The target was the PTS EIIA type-4 domain-containing protein from Lactobacillales, and the binder was a minibinder of 94 residues.

Target sequence: MDRTIIVLCHGFWGQSLVNDFQEFFGSSCEIKVFPLGKDTSKEKYEKDVLSYAKNKPQSILVCDLFGSTTFQVALKIALDSKIPAFMNLSLGLLMSIADILEEEKSFEESIDTLELNESLCRNNIVRLYHEFKNGGDTNGRIDTNKN

Starting binder sequence: GEEEIEEILKEIEEAKSPEEKIEALLKLIRLGRKKAASKVLSKYSKEELEDLLKVAREAYREAIKAARSGKGSERDVEIAKTLVMAIITAIDEQ

Every structure described here was computed, and every verdict on binding came from a predicted score for the interface, not from an experiment.

The first round tested Y60V, on the binder's helix 4, and it was predicted to be harmless. Y60 had lain against the target's F66, whereas V60 was too short to keep any lasting contact. The side chain of the binder's R57 also lost its hydrogen bond to the backbone of the target's G67. Since the ranking held, the aromatic contact at position 60 was probably dispensable. The starting design remained the current lead.

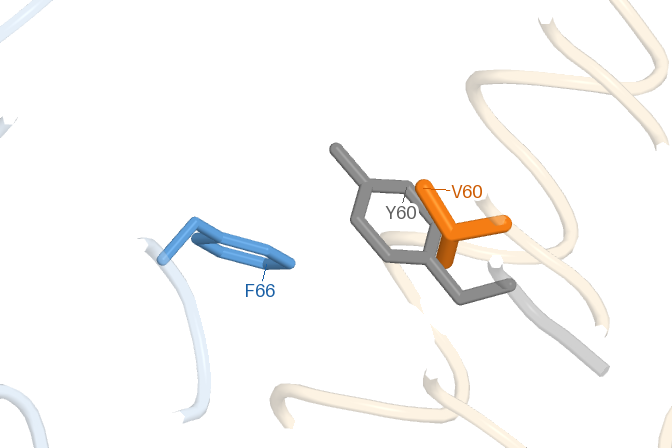
Close-up of Y60V, with the old side chain in gray, the new one in orange and the target's F66 in blue. Dashes in these pictures mark polar contacts in a single prediction; some don't hold up in repeat predictions, and the text doesn't count them.

Next came I29V + E93D, on the binder's helices 2 and 5, a pair that left the predicted binding essentially unchanged. Position 29 had no lasting contact with the target before or after. At position 93, aspartate kept the salt bridge that glutamate had formed with the target's K133, presumably because the negative charge was preserved. Neither substitution was carried forward.

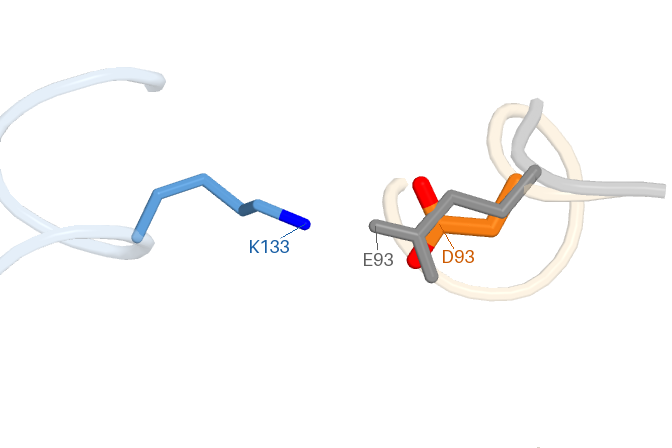
Close-up of E93D, with the target's K133.

The third round combined E50W on helix 4 with M85V on helix 5, and the double variant was a poorer predicted binder. E50 had formed a salt bridge with the target's K42; W50 instead lay over K42, T69 and Q72. M85 had reached the target's F66, F71, L128, Y129 and F132, but the smaller V85 lost F71 and Y129. A thinner hydrophobic contact may have contributed, though the pair cannot be separated. The current lead was kept.

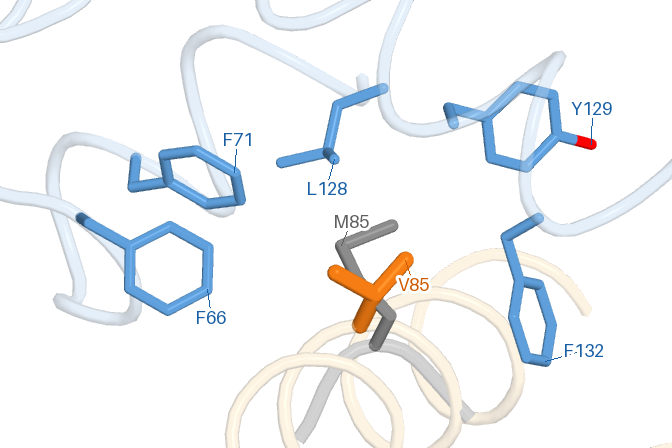
Close-up of M85V, with the target's F66, F71, L128, Y129 and F132.

E78K + I91H, both on helix 5, ranked level with the current lead, which therefore stayed in place. Position 78 had no lasting contact with either residue, and position 91 went from grazing the target's K42 and Q72 to grazing K42 alone. The salt bridge between the binder's E50 and the target's K42 disappeared as well. That the ranking did not move suggests this exposed charge pair counted for little.

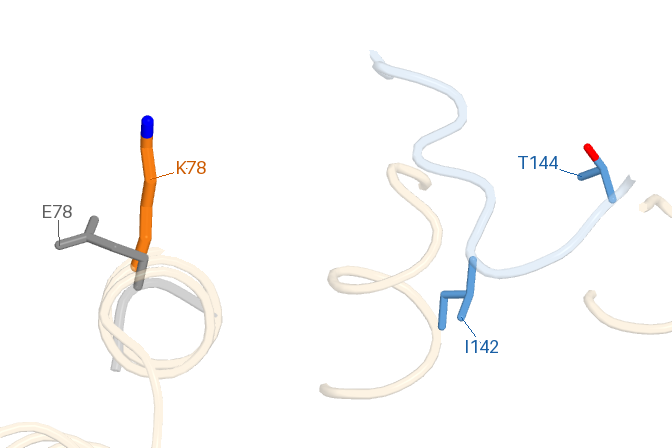
Close-up of E78K, with the target's I142 and T144.

K34L, at the start of helix 3, was then tried with E78Y, and together they were predicted to destabilize the complex. The side chain of K34 had hydrogen-bonded to the backbone of the target's F132 and G135 while also lying against F132. L34 kept the contact with F132 and the bond from its own backbone to the target's D137, but a nonpolar side chain could not replace the lost hydrogen bonds. Y78 gained a contact with the target's I142, which evidently did not compensate. The current lead was unchanged.

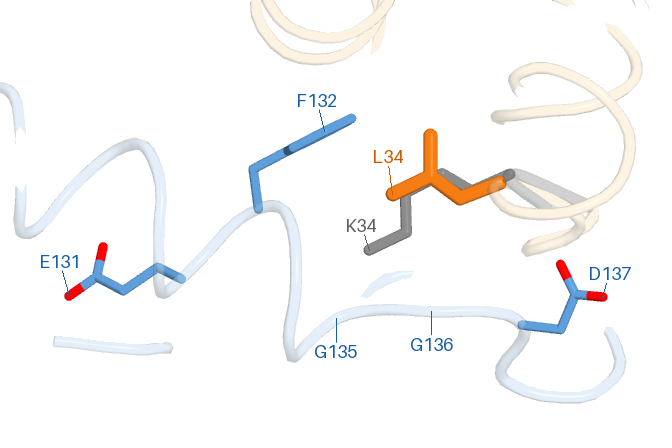
Close-up of K34L, with the target's E131, F132, G135, G136 and D137.

R33Q, in the loop before helix 3, and A86Q, on helix 5, formed the next pair, which ranked lower than the current lead and was dropped. R33 had only lightly touched the target's D137 and N139, and Q33 had no lasting contact; the loss of a positive charge near D137 may have mattered. Q86 still lay against the target's F132, as A86 had, but placed a polar group beside that aromatic ring. R57 again lost its hydrogen bond to G67. Which change did the damage is unknown.

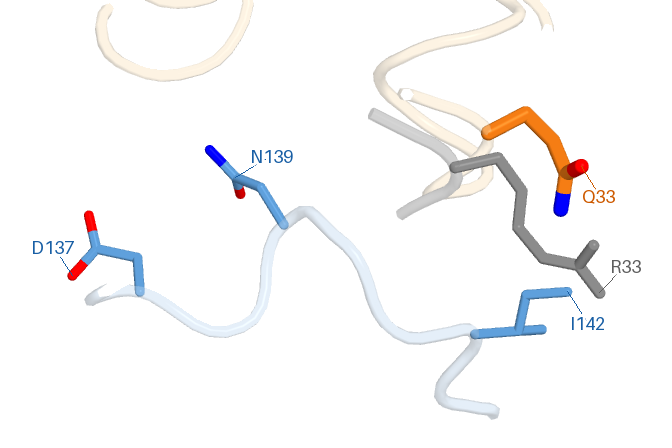
Close-up of R33Q, with the target's D137, N139 and I142.

The seventh round paired E78Y with V84Y, both on helix 5, and the result was a far poorer predicted binder. On paper the contacts grew: Y78 reached the target's I142, K146 and N147, while Y84 kept V84's contact with F66 and added G67, including a hydrogen bond to its backbone. The binder's R57, however, lost both its hydrogen bond and its packing at G67, and K81 lost L128. The bulk of Y84 may have crowded out R57. The current lead stood.

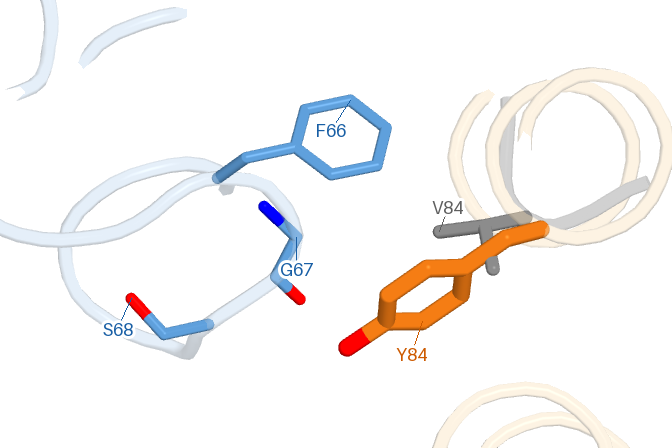
Close-up of V84Y, with the target's F66, G67 and S68.

With I88V + T89I, neighbors on helix 5, the complex was predicted to be stabilized, and both substitutions were carried forward into a new current lead. V88 kept the target's F71 and Q72 but gave up G67. I89 kept T89's contacts with F132 and K133 and added Y129. The likeliest reason is that a larger, fully nonpolar side chain suited the aromatic surface at position 89, although the round did not isolate it. The gain came despite the loss of R57's hydrogen bond to G67.

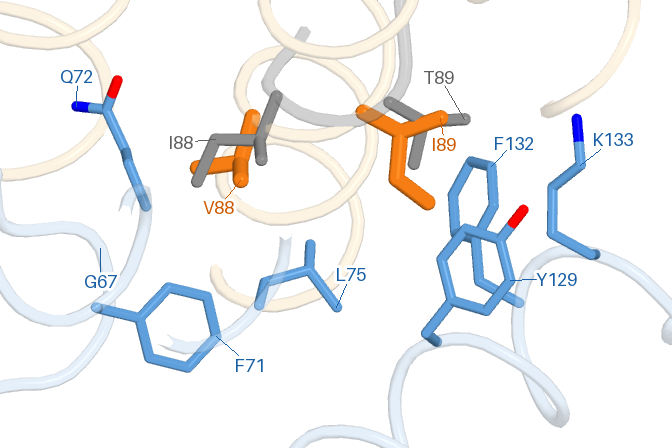
Close-up of I88V and T89I, with the target's G67, F71, Q72, L75, Y129, F132 and K133.

Against this new lead, L31Q at the end of helix 2 and L53N on helix 4 were jointly predicted to be harmless. The backbone of residue 31 bonded to the backbone of the target's G140 with either side chain. L53 had grazed the target's G67 and Q72, and N53 made a side-chain hydrogen bond to the backbone of G67. That extra bond brought no visible benefit, and the current lead was retained.

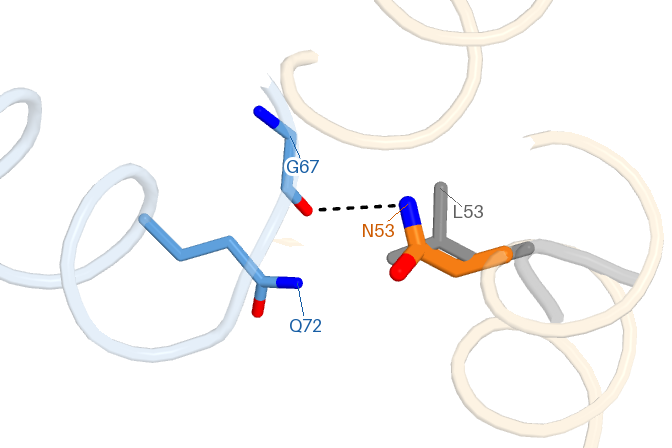
Close-up of L53N, with the target's G67 and Q72.

G32S, in the loop, and R57E, on helix 4, together made a poorer predicted binder. G32 had shared a backbone-to-backbone hydrogen bond with the target's T138; S32 lost it, and the similar bond from L31 to G140 went too. E57 still touched G67 and hydrogen-bonded to the backbone of S68, so the loosened loop is the more visible loss, though the charge reversal at position 57 cannot be excluded. The current lead did not change.

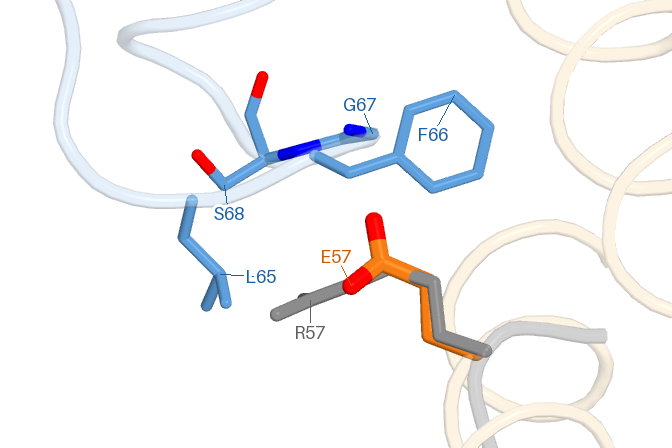
Close-up of R57E, with the target's L65, F66, G67 and S68.

E50Q + T82I, on helices 4 and 5, ranked about level with the current lead and was not adopted. Q50 exchanged the salt bridge with the target's K42 for a hydrogen bond to Q72. I82 kept T82's contact with F132 and added I142. Neither the lost charge pair nor the added nonpolar contact shifted the prediction.

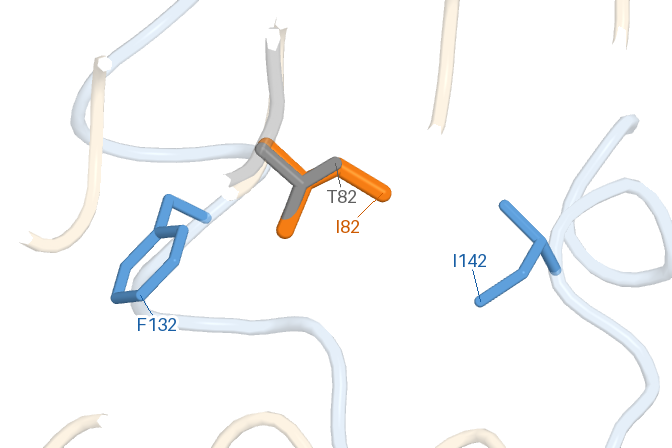
Close-up of T82I, with the target's F132 and I142.

I89L was tested alone, and it ranked lower. L89 still met the target's Y129 and F132 but lost K133, while L31, R33 and K34 each lost a contact with the target's 135–140 loop. Leucine matches isoleucine in size and polarity, so the difference probably lay in the shape of the side chain. I89 was kept.

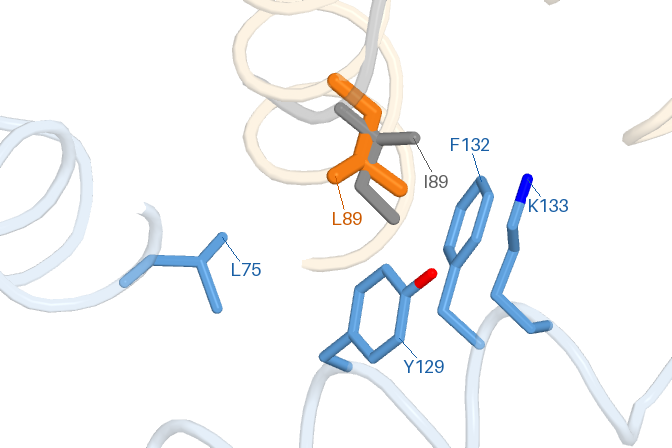
Close-up of I89L, with the target's L75, Y129, F132 and K133.

K34A + E93S, on helices 3 and 5, was predicted to be very harmful. A34 kept only its backbone hydrogen bond to the target's D137, losing the side-chain bonds to the backbone of F132 and G135 and the packing against both. S93, being uncharged, could not hold the salt bridge with K133. Both losses plausibly contributed, in unknown shares. The current lead remained.

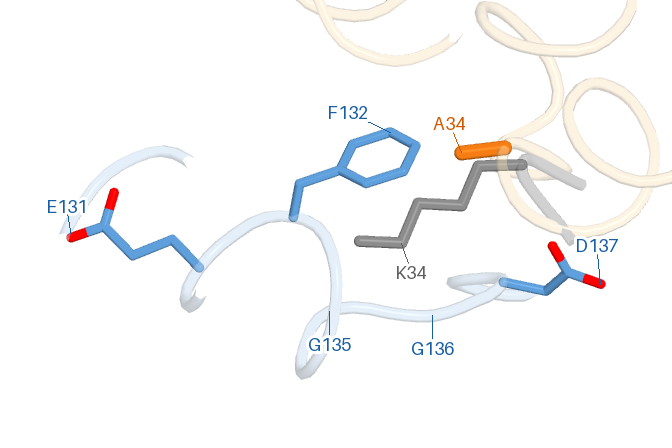
Close-up of K34A, with the target's E131, F132, G135, G136 and D137.

M85L, a lone substitution on helix 5, was a better predicted binder and became part of the current lead. The contacts do not explain it: L85 kept the target's F71, L128 and F132 but lost Y129, and elsewhere K34 lost its bond to G135 and I89 its contact with K133. Leucine's stiffer side chain is one possible reason.

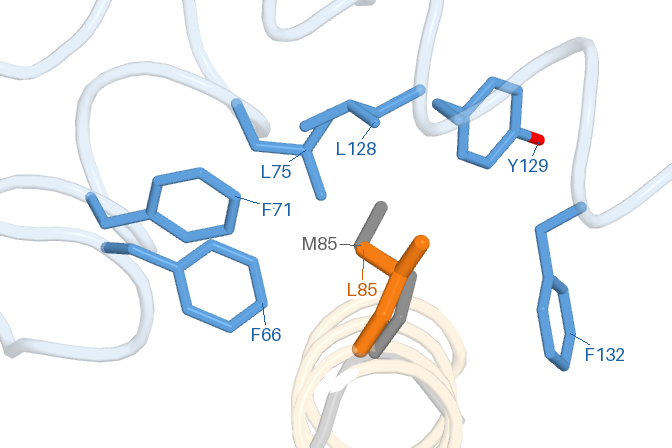
Close-up of M85L, with the target's F66, F71, L75, L128, Y129 and F132.

K35N + R57N, on helices 3 and 4, was predicted to be helpful, and both substitutions joined the current lead. N35 kept K35's backbone hydrogen bond and packing at the target's D137 and added a side-chain bond to the backbone of G135. N57 replaced R57's packing on G67 and S68 with a hydrogen bond to the backbone of G67. K34 regained its bond to G135, and the backbone of A36 gained one to D137, while R75 lost its bond to G140. Small polar side chains apparently suited these exposed backbone groups, though the two effects were not separated.

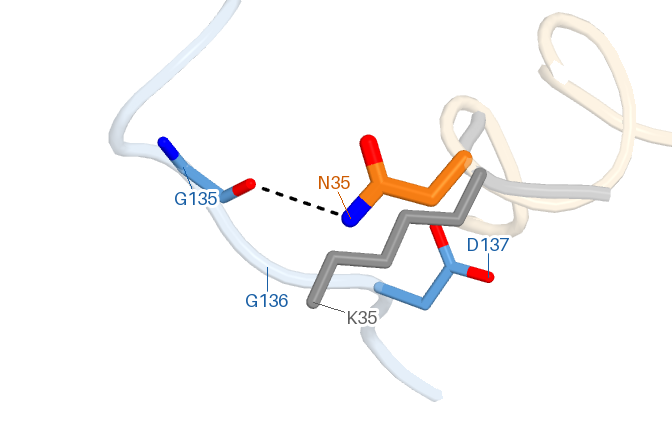
Close-up of K35N, with the target's G135, G136 and D137.

R33H + I89A, in the loop and on helix 5, ranked far lower. H33 only grazed the target's D137, which R33 had packed against, and A89 only grazed Y129 and F132. N35 and A36 also lost their new hydrogen bonds. Alanine was probably too small to cover the aromatic pair, but the share due to R33H is unknown.

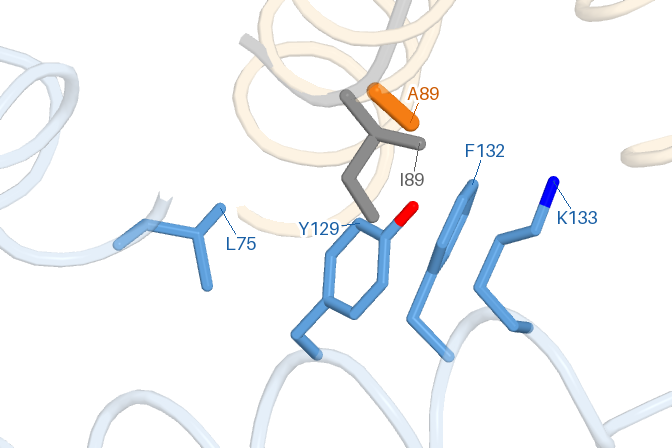
Close-up of I89A, with the target's L75, Y129, F132 and K133.

The best design overall was therefore the lead carrying I88V, T89I, M85L, K35N and R57N, predicted to bind far better than the starting design.

Final binder sequence: GEEEIEEILKEIEEAKSPEEKIEALLKLIRLGRKNAASKVLSKYSKEELEDLLKVANEAYREAIKAARSGKGSERDVEIAKTLVLAIVIAIDEQ

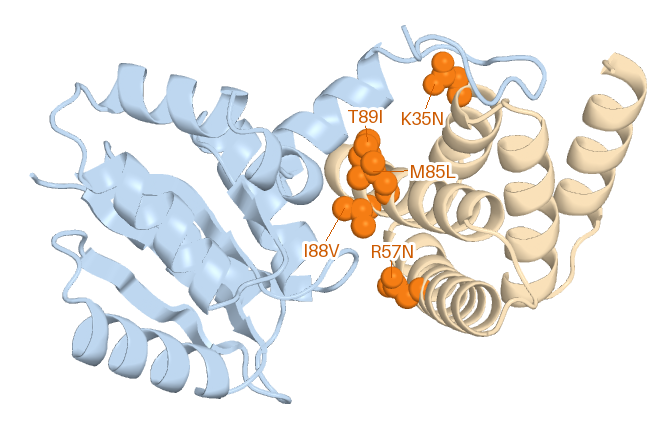
The whole final complex, with the target in pale blue, the binder in pale orange and the side chains that differ from the start as orange spheres.

For this target, the predictions favored a binder whose helix 5 presents compact nonpolar side chains to the aromatic patch formed by F66, F71, Y129 and F132. Position 89 was the most clearly defined: isoleucine ranked above leucine in a direct test, and threonine and alanine fared worse in pairs. Position 85 favored leucine over methionine, with valine doubtful. Tyrosine at 84 and glutamine at 86 appeared only in losing pairs and are best avoided.

At the target's 135–140 loop, the predictions favored a long, positively charged lysine at position 34, a small polar asparagine at 35 and an unaltered G32, though each was tested only in pairs. R33 is likewise best kept. Asparagine at 57 appeared to suit the backbone of G67, while glutamate there fell in a losing pair. A negative charge at 93, facing K133, seemed worth keeping, and aspartate served as well as glutamate. By contrast, the salt bridge from E50 to K42 and the contact of Y60 with F66 could be lost without a predicted penalty. Added contacts alone were a poor guide, since some variants that gained them ranked lower.